# Shaping a nanobody against a BsuPI domain protein

Our target is an intracellular proteinase inhibitor BsuPI domain-containing protein from Paenibacillus.

Here is its sequence: MPKYTHANSANEGTFTPFLITDKEVVLTSVIAMHVSPGNRIILQMEVGWEKPMNWDMGEIEIVLRKDAPDGPVVYWTLESCFVSAHTIVEQVEIGENPVHVYYLSVLSSEHRAIIVGPYLLKCTVME

And here is our starting nanobody, numbered sequentially rather than by an antibody scheme: QVQLQESGGGLVQAGGSLRLSCAASGNISSNDPMGWYRQAPGKEREFVAAILSDGDADYADSVKGRFTISRDNAKNTVYLQMNSLKPEDTAVYYCASFNFDYWGQGTQVTVSS

This is the structural model for those sequences.
Amino acid sequence: MPKYTHANSANEGTFTPFLITDKEVVLTSVIAMHVSPGNRIILQMEVGWEKPMNWDMGEIEIVLRKDAPDGPVVYWTLESCFVSAHTIVEQVEIGENPVHVYYLSVLSSEHRAIIVGPYLLKCTVME
Amino acid sequence: QVQLQESGGGLVQAGGSLRLSCAASGNISSNDPMGWYRQAPGKEREFVAAILSDGDADYADSVKGRFTISRDNAKNTVYLQMNSLKPEDTAVYYCASFNFDYWGQGTQVTVSS
Repeated sequence: MPKYTHANSANEGTFTPFLITDKEVVLTSVIAMHVSPGNRIILQMEVGWEKPMNWDMGEIEIVLRKDAPDGPVVYWTLESCFVSAHTIVEQVEIGENPVHVYYLSVLSSEHRAIIVGPYLLKCTVME
Repeated sequence: QVQLQESGGGLVQAGGSLRLSCAASGNISSNDPMGWYRQAPGKEREFVAAILSDGDADYADSVKGRFTISRDNAKNTVYLQMNSLKPEDTAVYYCASFNFDYWGQGTQVTVSS
């Protein structure tokens, strides 16, 4: 049963689309509060992105980090697209402390991704 | 660039009270979660309290019932009211903004027995 939820998002059109590079960029973060040890924390991630014109295929790494923007990686995926994508992924974490912070970040080692939105990071604390 | 400035630390007798303030400047959103951590000499930095923009807050077990976190979004300022202070609360207290891991310089709190 959910006892707490927190989300941050940006809709398409609310920011200027930008090319990402091999340097990791934090898109947004969420804070999980009211956590008891052993509670499940469901982290939902969404990233709207597209391939740059000078590539035949887009490529993006999506990273979820715990407690600091350079903290431990708790989720990683490599995704591709031929034109554009709305990537939706999920991770389950186990709570240890009353508060945990999670950071959603992205990178593309060969500069094959433009962030266009929407993007979202949502946490749900389950009893 | 976000800058966080703590104030209000000092020396207080056990059982006393202090109120810490953290003023944020720069492009910090009033929607960003903010909080307090502390570090005693020779110990790891530990969580004290956190607060959302809507006022929802949580605390470390060691301070629940004694400390109250609050915020004034118009002033972009977060407060920590510390009551019933114990010598164990002696530490440098750091303000944090969680969106991009910004930290203040810290303010010393010393609780004498």

Every structure and binding outcome here is a computer prediction, not a measurement.

## Round 1: N99F

Versus the starting design, the N99F variant is predicted to be a far stronger binder. In CDR3, the asparagine only grazes target T28 and S29. Phenylalanine lies against target strand residues S29, V30, I31 and V101, and its backbone hydrogen-bonds to target Y103. The ring probably pays off by burying a largely nonpolar patch. We keep it.

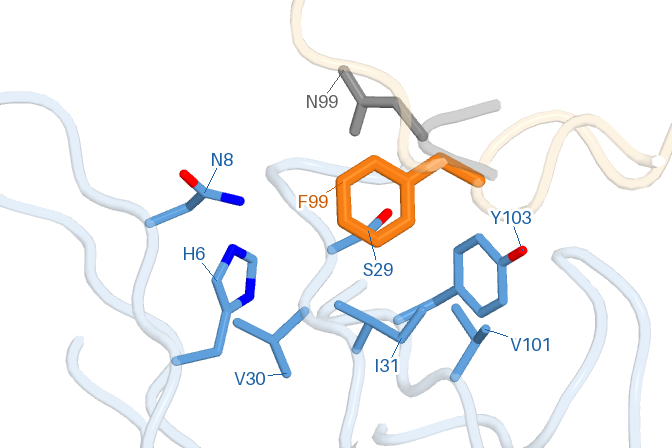
N99F, with the old side chain gray, the new one orange, and target residues including S29, I31 and V101 blue. In every panel, a dashed line is a polar contact in that particular model; the text goes by what most predictions agree on, which may be fewer bonds.

## Round 2: I28L, F100S, D101Y

Following I28L, F100S and D101Y, the complex shows improved predicted binding. Neither binder L28 nor S100 holds a steady contact, but Y101 rests on target loop residues A68 and P69, which aspartate only skimmed. That makes tyrosine a plausible contributor, though we cannot separate the edits. All three carry forward.

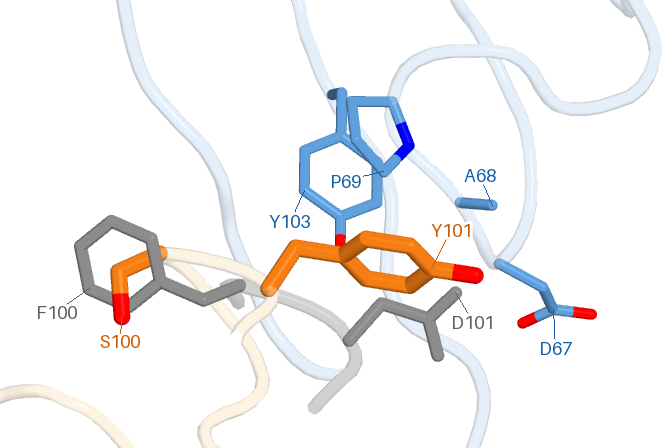
D101Y and F100S beside target D67, A68, P69 and Y103.

## Round 3: S29D, A57L

With S29D and A57L, we would expect binding to improve. Binder position 29 stays off the interface. In CDR2, position 57 goes from a glancing contact to a backbone hydrogen bond with target H34, and binder D56 switches its bond from H34 to target Y4. Perhaps the loop settles differently, but neither edit is tested alone. Both stay.

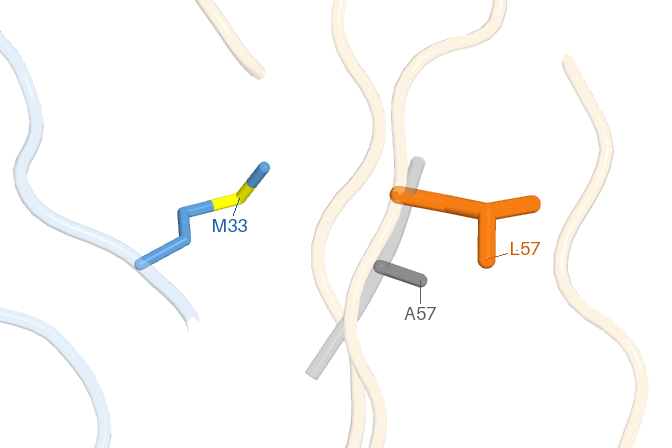
A57L beside target M33.

## Round 4: D58N

For the D58N variant, predicted affinity declines. This CDR2 aspartate sits against target M33 and H34, hydrogen-bonding to both the side chain and backbone of H34. Asparagine trades that backbone bond for one to the backbone of target P98. The site seems to prefer a charged carboxylate with two accepting oxygens, and D58 stays.

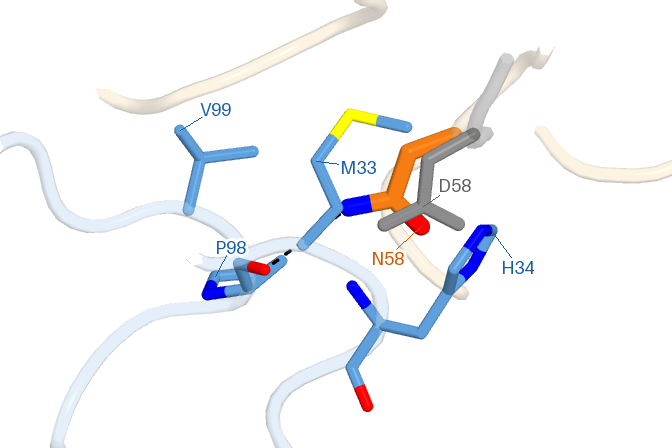
D58N among target M33, H34, P98 and V99.

## Round 5: A50L, F99V

Per the model, A50L with F99V severely impairs recognition, and the binder cannot be placed reliably. Valine may be too short to cover the target strands, and leucine may crowd the spot where binder A50 brushes target M33. We keep neither.

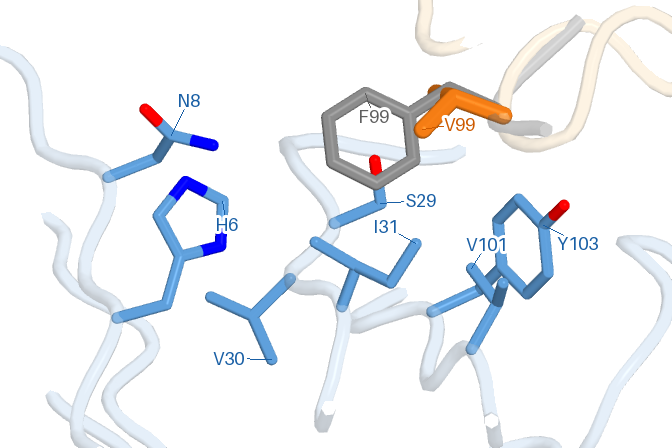
F99V with target S29, I31 and V101.

## Round 6: N31Y, D56M, Y101K

Relative to the best design so far, N31Y, D56M and Y101K greatly weaken the predicted association. They remove the aspartate that bonds to target Y4 and the ring that covers target A68 and P69. Without a dependable structure, we cannot say which edit matters, and all are dropped.

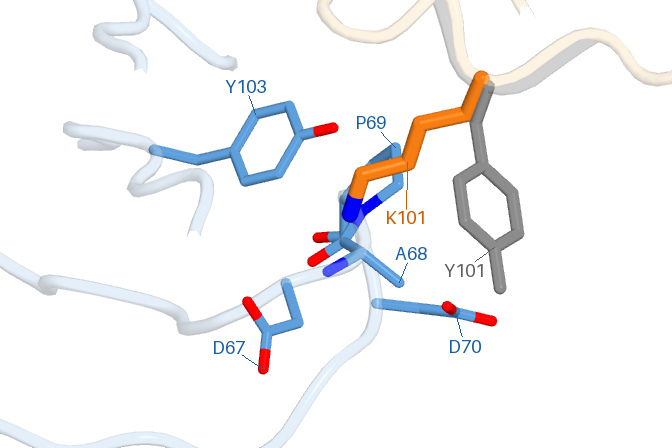
Y101K, overlaid on the earlier pose, near target D67, A68, P69 and D70.

## Round 7: P33A, A50S

Versus the best design so far, the P33A and A50S variant is predicted to bind far more weakly. In CDR1, proline leans on target I31, which alanine hardly reaches, while serine at binder position 50 makes only faint contacts. Lost nonpolar cover is a reasonable guess, though either edit could be responsible. Both are discarded.

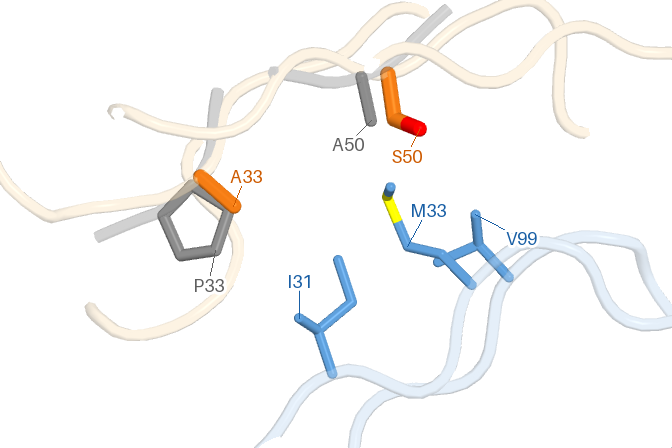
P33A and A50S facing target I31, M33 and V99.

## Round 8: D58S

Following D58S, the complex shows impaired predicted binding. Serine still meets target M33 but gives up both hydrogen bonds to target H34. Binder D56 picks up a bond to that histidine, apparently not enough to compensate. We stay with aspartate.

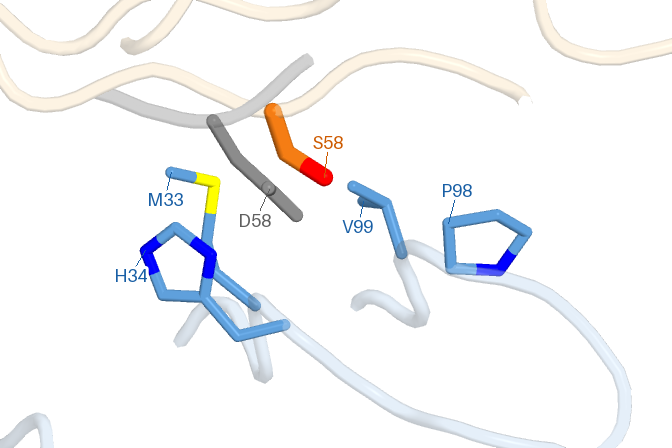
D58S beside target M33 and H34.

## Round 9: N31L, F99I, Y101Q

If we made N31L, F99I and Y101Q, we would expect binding to be badly compromised. Isoleucine keeps target S29 and the backbone bond to target Y103 but loses the ring's other contacts. Glutamine only skims target P69, and binder L31 finds no steady partner. Losing both aromatic rings probably uncovers too much surface. Nothing carries forward.

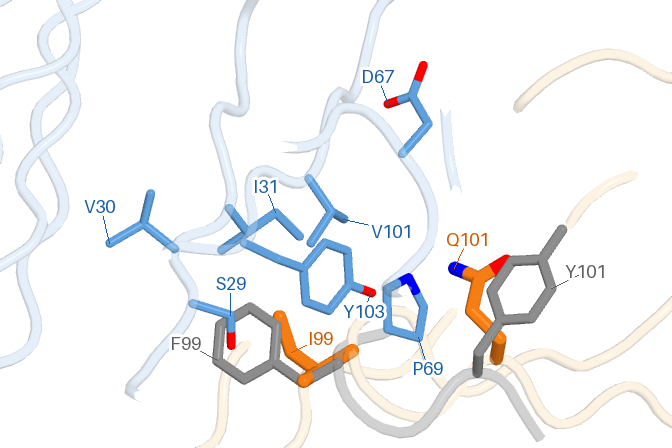
F99I and Y101Q with target S29, I31, P69 and Y103.

## Round 10: F99I

For F99I alone, predicted affinity falls steeply. Isoleucine holds target S29 and V30 and the backbone bond to Y103, but no longer reaches target H6, I31 or V101. So being hydrophobic seems insufficient here: a branched side chain cannot spread across the strands like a flat ring. F99 stays.

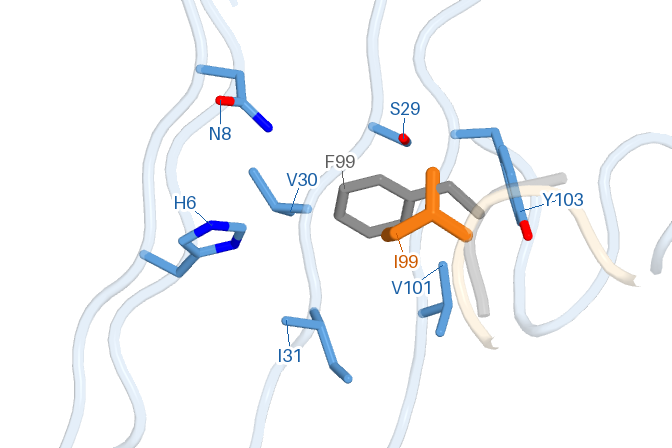
F99I against target H6, S29, V30, I31 and V101.

## Round 11: D58G

Per the model, D58G impairs recognition of the target. Glycine scarcely meets target M33 and makes neither bond to target H34. Notice that asparagine, serine and glycine all lose the bond to the H34 backbone, which suggests that it matters. We retain D58.

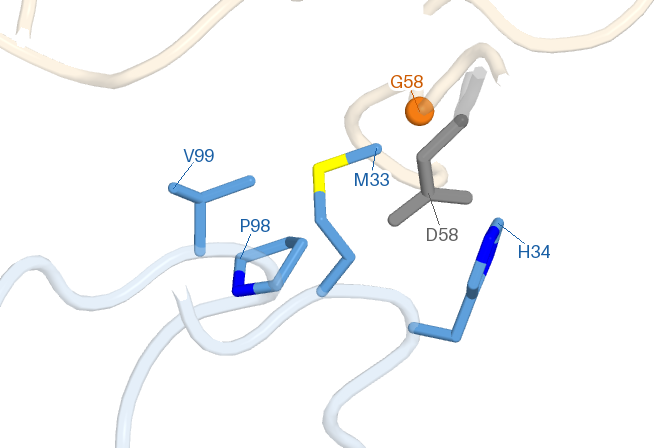
D58G near target M33 and H34.

## Round 12: D58I, F99R

Relative to the best design so far, D58I with F99R sharply weakens the predicted association, leaving no trustworthy pose. The chemistry looks mismatched twice: isoleucine's side chain cannot hydrogen-bond to target H34, and arginine brings charge to a mostly nonpolar patch. We drop both.

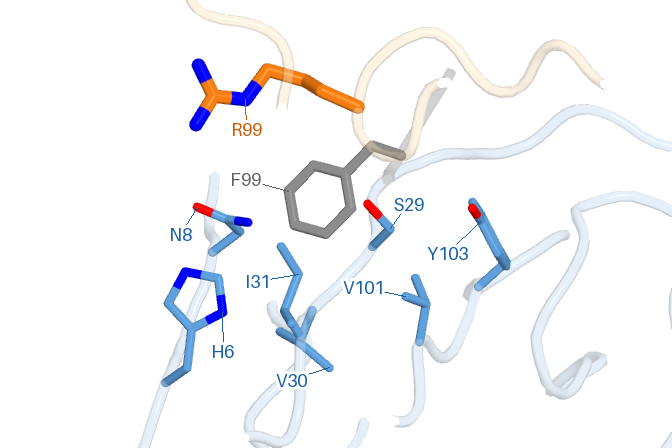
F99R with target V30, I31 and V101.

## Round 13: A50M

Versus the best design so far, the A50M variant is predicted to be a much weaker binder. Alanine only brushes target M33, whereas methionine presses on both I31 and M33. But binder L52 loses target I31, and binder D56 and L57 lose their hydrogen bonds to the target. The extra bulk probably displaces its CDR2 neighbours, so we keep alanine.

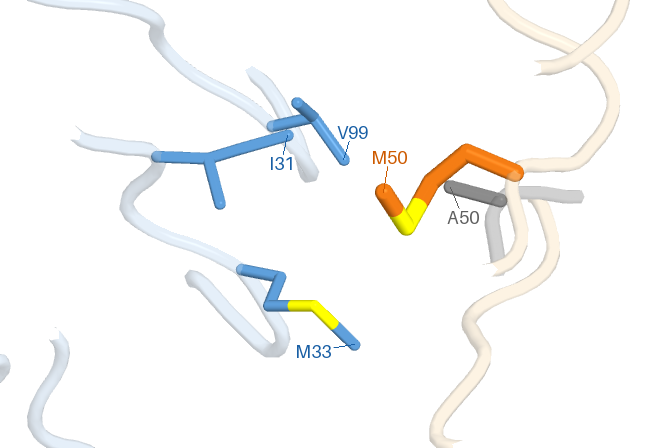
A50M facing target I31, M33 and V99.

## Round 14: L52W, D56W

Following L52W and D56W, modelled binding is heavily impaired, and the complex has no convincing arrangement. The original leucine covers target I31 and M33, and the aspartate reaches target Y4 and M33. Two tryptophans may simply not fit. Neither is kept.

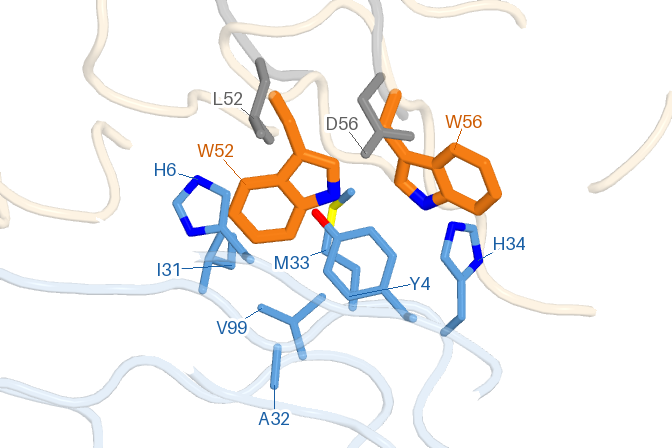
L52W and D56W, overlaid on the earlier pose, near target Y4, I31, M33 and H34.

## Round 15: L57E, F99S

With L57E and F99S, we would expect binding to be severely compromised. Serine offers a hydrogen bond to target S29 in place of all the ring's contacts, and binder position 57 loses its backbone bond to target H34. The new polar contact seems a poor exchange, although either edit may contribute. Both are set aside.

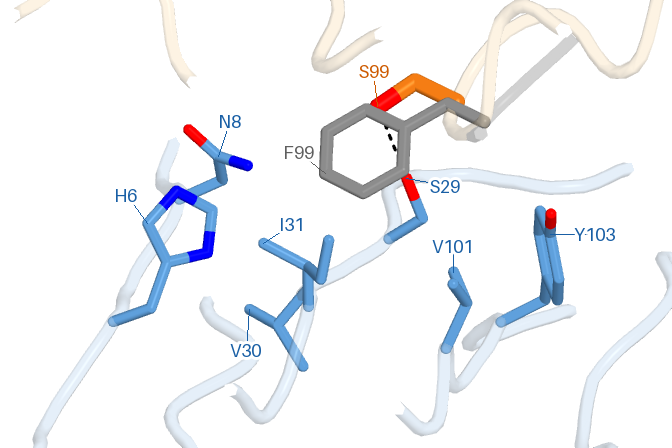
F99S beside target S29, I31 and V101.

## Round 16: D58F, Y101N

For the D58F and Y101N variant, predicted affinity drops sharply. There is no reliable structure to read, but the edits remove the carboxylate that engages target H34 and the ring over target A68 and P69. Either loss could hurt, and we keep neither edit.

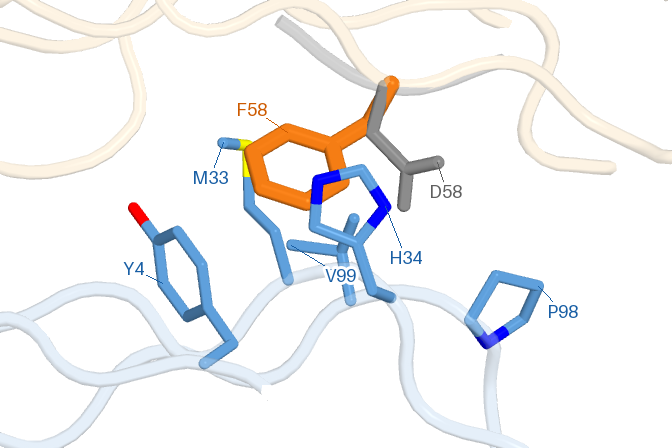
D58F, overlaid on the earlier pose, near target M33, H34 and P98.

## Round 17: L52V

Per the model, L52V leaves recognition about the same. Valine keeps target M33 but lets go of I31, and binder D56 now touches target Y4 without a hydrogen bond. Neither lost interaction therefore looks essential. With no clear gain, L52 stays.

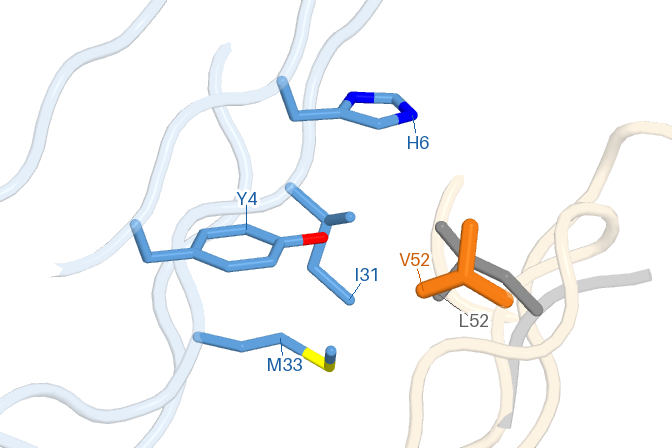
L52V beside target Y4, I31 and M33.

## Round 18: L57M, F99I, Y101L

Relative to the best design so far, L57M, F99I and Y101L greatly weaken the predicted association. Methionine preserves the backbone bond to target H34, and leucine still covers target A68 and P69. Isoleucine retains only its backbone bond to target Y103. Given round 10, F99I could account for the loss by itself. None is kept.

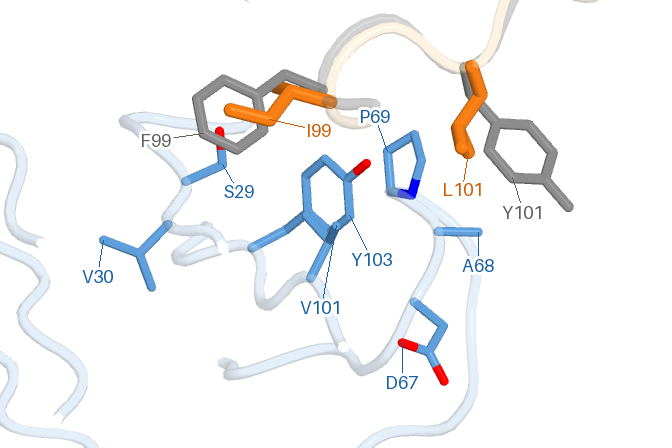
F99I and Y101L with target S29, A68, P69 and Y103.

## What this target wants

The best design overall comes from round 3. It carries I28L, S29D, A57L, N99F, F100S and D101Y, and is predicted to bind far better than the start.

Here is its sequence: QVQLQESGGGLVQAGGSLRLSCAASGNLDSNDPMGWYRQAPGKEREFVAAILSDGDLDYADSVKGRFTISRDNAKNTVYLQMNSLKPEDTAVYYCASFFSYYWGQGTQVTVSS

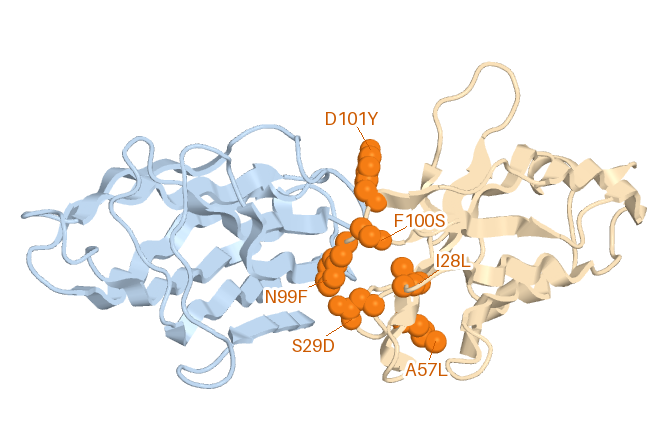
The final complex, with the target pale blue, the binder pale orange, and side chains that differ from the start as orange spheres.

Above all, the predictions favor phenylalanine at binder position 99, spread over target H6, S29, V30, I31 and V101, with binder F98 alongside. They also favor aspartate at 58, bonded to the side chain and backbone of target H34. Binder Y101 over target A68 and P69, binder P33 on target I31, and binder L57 beside target H34 look useful too, though that evidence comes from combined edits.

Around these, the predictions favor a small residue at binder position 50 and a modest aliphatic one, leucine or valine, at 52. They argue against crowding CDR2, giving up the carboxylate at 58, or replacing the ring at 99 with a branched or polar side chain.